The target is a Roadblock/LAMTOR2 domain-containing protein from Archangiaceae.

Target sequence: MEAVRNICRDLVEGLEGGLACAVIDLRTTQLIGVYNKVTGKSTLHEAVVAGFAEMFRGPSVTRVEQLVRMQRGIPENGDYAFQEIQIVSRNNLHFASVLSQGRAALMLITSRSTRLEEGWRGVREHIPRIEAVLSTAH

Starting minibinder: RLEFFEDDDNTIRFRFLLELDGERIGIYLYYNKKTDRWLLIIRDDDDDDDDEFEIEVRADDDEDDPLSEIFQELIAVPKNYLKLIQ

Computed backbone of the complex, before any changes:
Amino acid sequence: MEAVRNICRDLVEGLEGGLACAVIDLRTTQLIGVYNKVTGKSTLHEAVVAGFAEMFRGPSVTRVEQLVRMQRGIPENGDYAFQEIQIVSRNNLHFASVLSQGRAALMLITSRSTRLEEGWRGVREHIPRIEAVLSTAH
Amino acid sequence: RLEFFEDDDNTIRFRFLLELDGERIGIYLYYNKKTDRWLLIIRDDDDDDDDEFEIEVRADDDEDDPLSEIFQELIAVPKNYLKLIQ
Repeated sequence: MEAVRNICRDLVEGLEGGLACAVIDLRTTQLIGVYNKVTGKSTLHEAVVAGFAEMFRGPSVTRVEQLVRMQRGIPENGDYAFQEIQIVSRNNLHFASVLSQGRAALMLITSRSTRLEEGWRGVREHIPRIEAVLSTAH
Repeated sequence: RLEFFEDDDNTIRFRFLLELDGERIGIYLYYNKKTDRWLLIIRDDDDDDDDEFEIEVRADDDEDDPLSEIFQELIAVPKNYLKLIQ
């Protein structure tokens, strides 16, 4: 828990425009760790994090995954297809990526001052550290 | 189309990356808050992508297209998320 929070803090603090970062268990929708640099609309709390988890694992996105597989002729194999989510809104950027073979997700919220490529670089660079912590904590 | 949705401060853009059997597929949603209109584009992420799949669905459900049903399923989750971050 605290180790994950510290990694989230490193990501947010090392990134121009970083505001909040969290790791969520996609099976349970529980927060594994969270760092909020400021309190406000960018704050990651349980409801917002659960909303992100729904975009990876919810019934509607699961049905969309099935329909895309049918359209492309790709049979189901038990793996989840959704890997990354990016949202660009008026005030904020949102980045989310699965980790630990889809068991968890890393979520990052920034201001619009963050360049998209830098946000994704930050996310992808911190995933191995988070995965290492999660694999030892079982 | 995409150009129409990109020029507006009221446009929220979603990008979902799917990986299916080694293929990377992008799903792009564009939402205009002023007009309450959604645009969906599905394309291969690393393709030359001349055969992009593109539909537009209005929030008022005017279309009976089967693809419109799929689109409505997809946008339900982003709609709920947007309420949470208000």

All structures and binding effects described here are computed predictions, and none comes from an experiment.

Can R13Q with L20E be regarded as beneficial for engaging the target? In the binder's first strand, R13 pairs its backbone with target V88 and sits near the like-charged R112, while L20 rests against target V68, R69, I74 and A81.

No, the pair is predicted to be detrimental. Q13 adds a hydrogen bond to target Q86 and E20 forms a salt bridge with R69, but position 20 loses V68 and A81. Putting a charge into this largely nonpolar patch may cost more than the new bonds return.

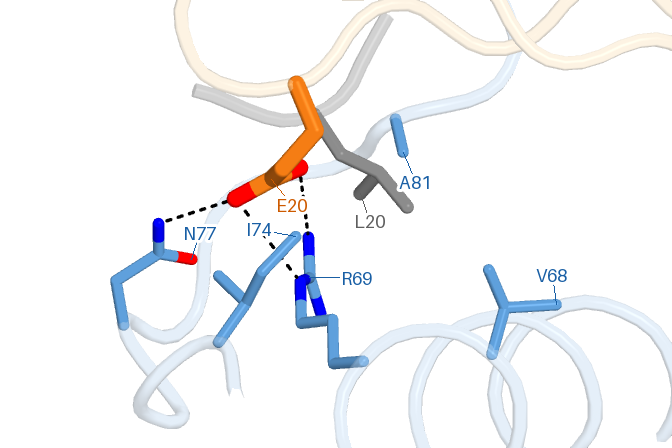
L20E beside target V68, R69, I74, N77 and A81, with the old side chain gray, the new one orange and target residues blue. The close-ups each come from a single predicted structure, whose polar contacts are dashed; some don't hold up in repeat predictions, and the text doesn't count them.

Is I27D with E73Q harmful or helpful? Binder I27, in the second strand, grazes target V64, and E73, in the second helix, lies against target R63.

Very harmful, by prediction. The variant cannot be placed on the target with confidence, so its contacts are unknown. A new charge near nonpolar V64 could be responsible, as could the loss of an acid beside R63.

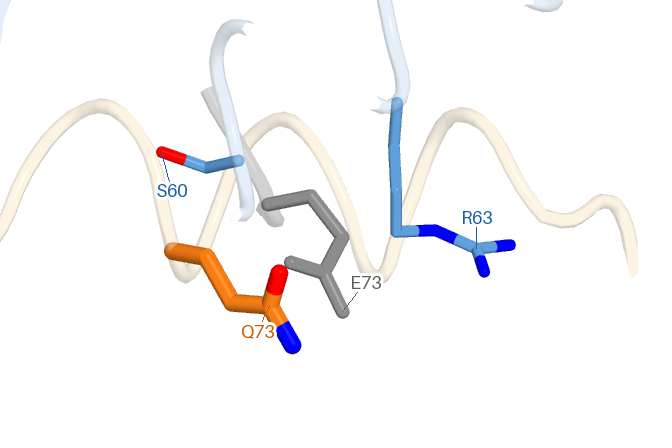
E73Q with target S60 and R63.

What verdict would you give R13Y with F16M? Binder R13 lies along target V88, and F16, farther along the same strand, nestles against target M55, F82 and I85.

Unfavourable; predicted binding goes down. Y13 keeps the backbone pairing, but M16 reaches only F82, and the binder's second helix loses contacts with target E54, R63 and L67. A flexible methionine probably fills the hydrophobic site less well than a ring, though R13Y may also contribute.

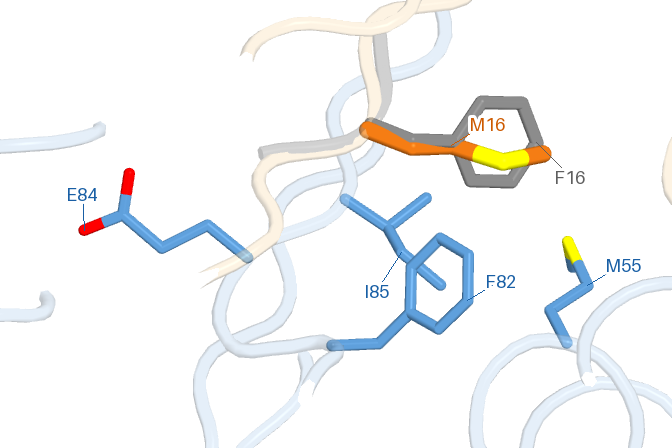
F16M with target M55, F82, E84 and I85.

Which direction does affinity move with E19V and I25W? Binder E19 makes a backbone hydrogen bond to target A81 and touches Q83, while I25, in the second strand, leans on target R72.

Nowhere much; the predicted affinity stays put, and the starting design remains the running best. Both new residues keep the old contacts. Backbone bonding does not require glutamate, and the larger tryptophan finds no extra partner.

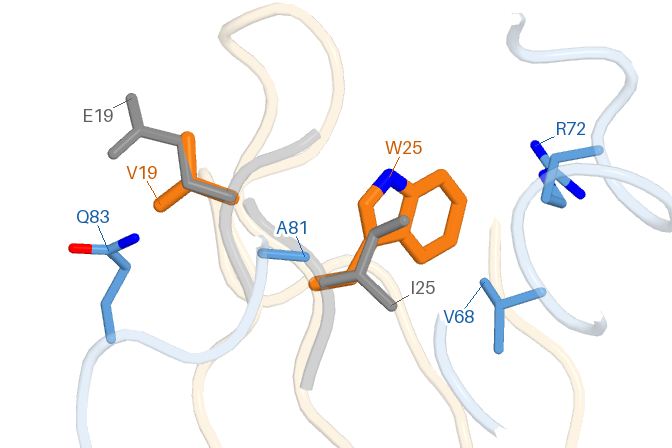
E19V and I25W with target V68, R72, A81 and Q83.

True or false: F16V with E73N makes the binder weaker. Binder F16 is the ring against target M55, F82 and I85, and E73 is the acid beside target R63.

True, it is predicted to become far weaker, and no reliable bound arrangement emerges. Valine may leave a hydrophobic cavity, and asparagine removes a negative charge. Both ideas fit the earlier variants at these positions, but neither is tested alone.

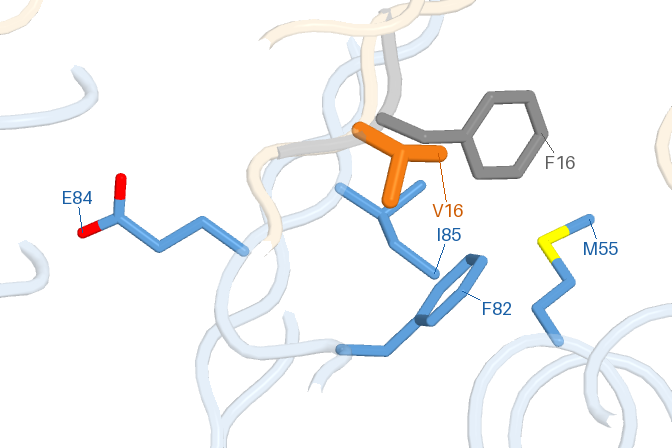
F16V with target M55, F82, E84 and I85.

Can F14Y with L74V be counted as beneficial? Binder F14, in the first strand, contacts target I87, and L74, in the second helix, contacts target V64.

No, the model finds it severely detrimental. Both new residues keep their partners, and the only loss is binder F16's contact with target M55, which hardly explains so large a drop. An added hydroxyl in nonpolar surroundings or a shorter, branched side chain in the helix might disturb the fit.

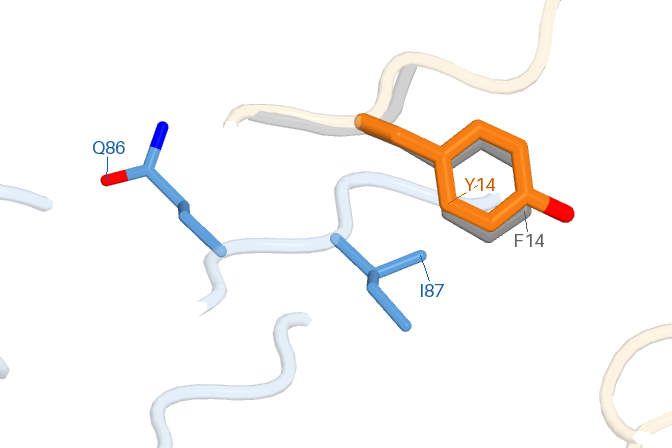
F14Y with target Q86 and I87.

Is R1S with E73D harmful or helpful? R1, at the binder's tip, has no lasting contact with the target, while E73 rests on target R63.

Neither, the prediction suggests. S1 stays clear of the target. D73 gains a hydrogen bond to target S60 and a salt bridge with R63, while binder E69 loses its own bridge to R63. That aspartate is tolerated, while the glutamine and asparagine variants fare badly, hints that negative charge matters here.

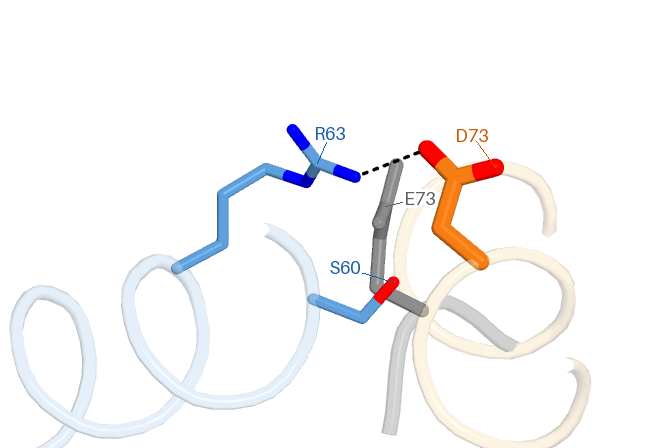
E73D with target S60 and R63.

What is the verdict on L17A with E19R? Binder L17 pairs its backbone with target Q83 and E84 and touches E84, while E19 bonds to the backbone of target A81 and touches Q83.

Neutral; computed binding is flat. All these contacts survive a smaller side chain at 17 and a reversed charge at 19, suggesting that these positions work mainly through their backbones.

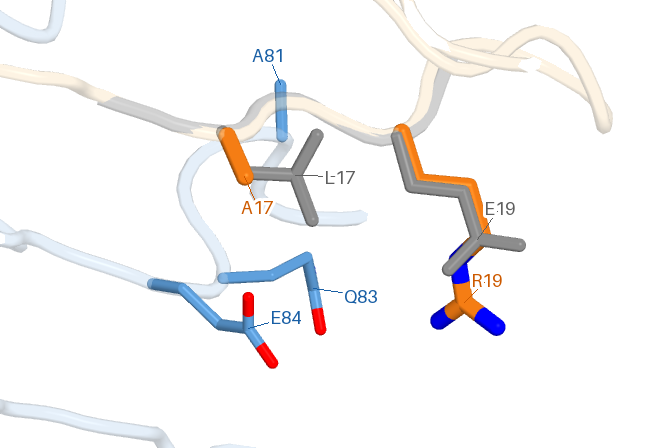
L17A and E19R with target A81, Q83 and E84.

Which way does affinity move with R13I and I70V? Binder R13 lies on target V88 near positively charged R112, and I70, in the second helix, touches target L67.

Neither way, in the prediction. I13 keeps the backbone bond to V88 but loses the side-chain contact, and V70 no longer reaches L67. These contacts may be minor, or relief of the repulsion from R112 may offset their loss.

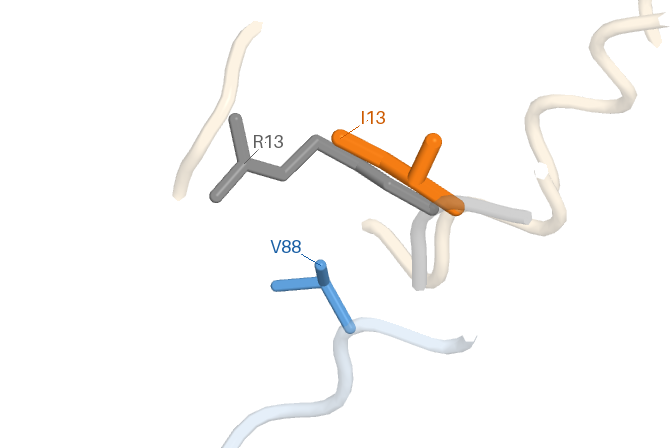
R13I with target V88.

True or false: E23D with P78L weakens binding to the target. Binder E23, in the second strand, only brushes target R72 and I74, and P78, in the second helix, makes no consistent target contact.

False, the binder is predicted to become stronger, and this variant becomes the running best. D23 merely skims I74, whereas L78 meets target M55. Binder I25 and I42 gain contact with target V68, and I27 with F82, although binder E69, I70 and V77 each lose a contact. Leucine plausibly helps by adding nonpolar surface and restoring a helical backbone hydrogen bond that proline cannot make, but its effect is not separated from that of E23D.

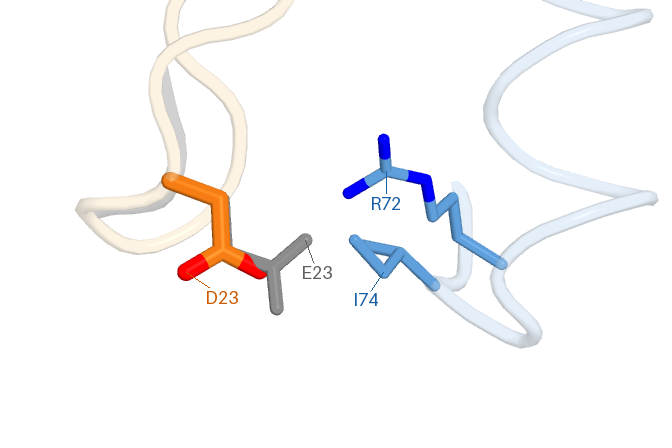
E23D with target R72 and I74.

Can L20I with Q86E be regarded as beneficial to this new running best? Binder L20 sits among target V68, R69, I74 and A81, and the binder's last residue, Q86, just grazes target K41.

No, it is predicted to be inconsequential. I20 keeps the same partners, and E86 adds a hydrogen bond to K41 involving the backbone. Unlike glutamate, isoleucine preserves the hydrophobic character that position 20 seems to need.

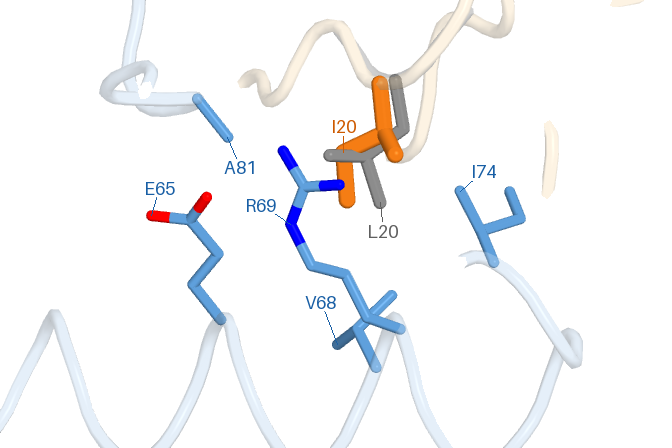
L20I with target E65, V68, R69, I74 and A81.

Is L17R with I42A harmful or helpful? Binder L17 runs alongside target Q83 and E84, and I42, in the third strand, touches target V68.

Neither, as modelled. R17 forms a salt bridge with target E84, but binder R15 loses its bridge to that residue, so one arginine seems simply to stand in for the other. A42 loses V68, while binder D23 gains a salt bridge with target R72.

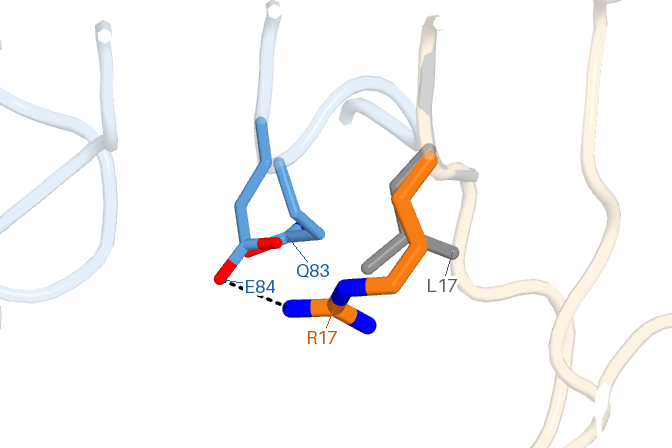
L17R with target Q83 and E84.

What verdict would you give R15N with V77Q? Binder R15 forms a salt bridge with target E84 and a backbone bond with Q86, while V77, in the second helix, touches target E54.

Neutral; expected binding hardly changes. N15 keeps the backbone bond and gives up the bridge. Q77 hydrogen-bonds to the backbone of E54, and binder D7 pairs with target R112. The E84 bridge appears dispensable, or else these gains compensate for it.

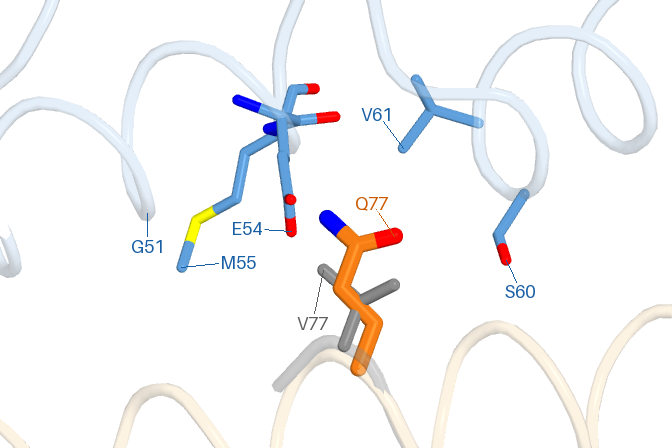
V77Q with target G51, E54, M55, S60 and V61.

In which direction do E19K and P66V move affinity? Binder E19 pairs with the backbone of target A81 and touches Q83, while P66, in the second helix, has no stable target contact.

Upward, by prediction, and the variant becomes the running best. K19 keeps the same contacts, and V66 now meets target L67. Binder E69 and I70 also settle on L67, and E69 regains its bridge to R63, while binder I25, I27 and I42 lose their recent gains. Since the valine and arginine variants at 19 change little, P66V is the likelier cause, perhaps by seating the helix better.

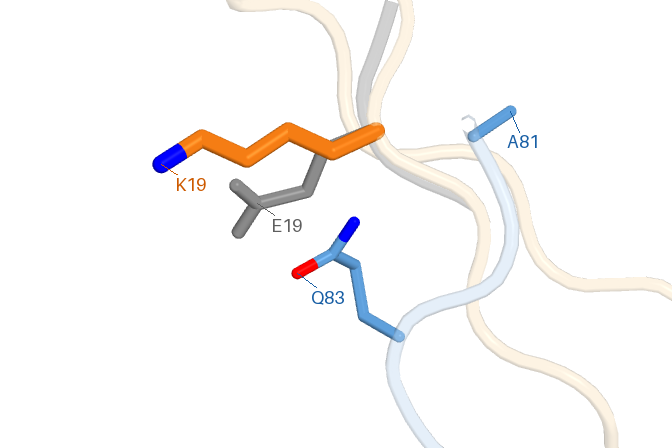
E19K with target A81 and Q83.

True or false: E6I with D9P makes the binder weaker. Binder E6, in the first helix, makes no persistent target contact, and D9, in the following loop, lightly touches target R90.

False; its predicted binding barely shifts. I6 stays off the target and P9 still only grazes R90, though binder V66 picks up target Q71. Both replacements are probably too peripheral to matter much.

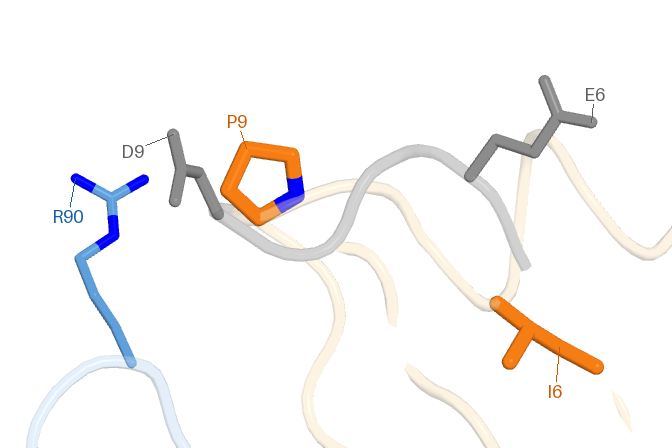
D9P and E6I with target R90.

Can E6I with R13H be considered beneficial? Binder E6 again has no regular partner on the target, and R13 lies against target V88, near R112.

No, it is predicted to be detrimental. H13 keeps the V88 contacts, but binder V66 and E69 lose target L67, E69 loses its bridge to R63, and binder K33 approaches the like-charged target R90. Because E6I is tolerated alongside D9P, suspicion falls on R13H, although its local contacts do not explain the decline.

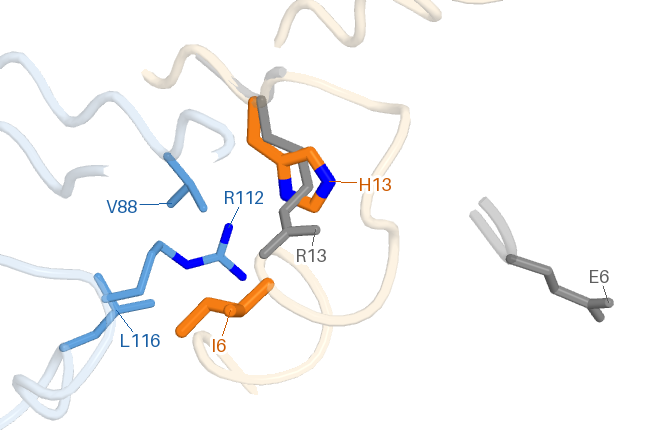
R13H and E6I with target V88, R112 and L116.

The best design overall carries E19K, E23D, P66V and P78L. It is predicted to bind far better than the start, with a confidently modelled interface.

Final sequence: RLEFFEDDDNTIRFRFLLKLDGDRIGIYLYYNKKTDRWLLIIRDDDDDDDDEFEIEVRADDDEDDVLSEIFQELIAVLKNYLKLIQ

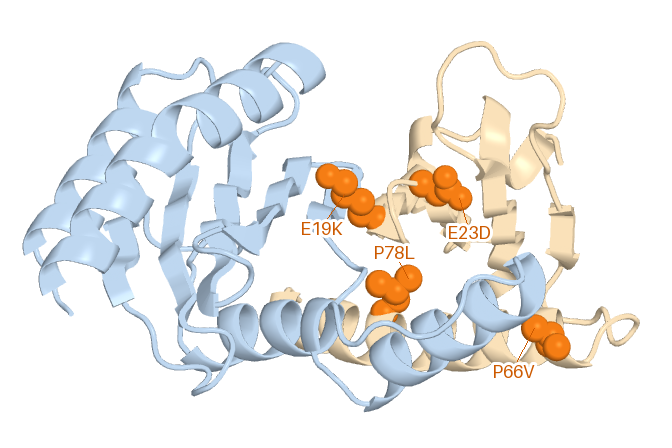
The final complex, with the target pale blue, the binder pale orange and side chains that differ from the start as orange spheres.

What does this target want from a binder? The predictions favor a strand, binder positions 13 to 19, whose backbone pairs with the target between A81 and V88. Side chains at 15, 17 and 19 can vary, whereas the favored designs keep phenylalanine at 14 against target I87, phenylalanine at 16 against M55, F82 and I85, and leucine or isoleucine at 20 against V68 and I74.

They also favor a helix with nonpolar side chains in place of the prolines at binder 66 and 78, although L78's contact with target M55 does not persist in the final model. That helix offers leucine at 74 to target V64 and an acid at 73 to R63. Binder Y81, never varied, lies among target V48, G51, F52, M55 and I87 and hydrogen-bonds to H94.

The replacements to avoid, each judged as part of a pair, are a charge at binder 20 or 27, smaller side chains at 16 or 74, tyrosine at 14, neutral amides at 73, and glutamine, tyrosine or histidine at 13. Extra salt bridges and hydrogen bonds alone bring no clear predicted gain.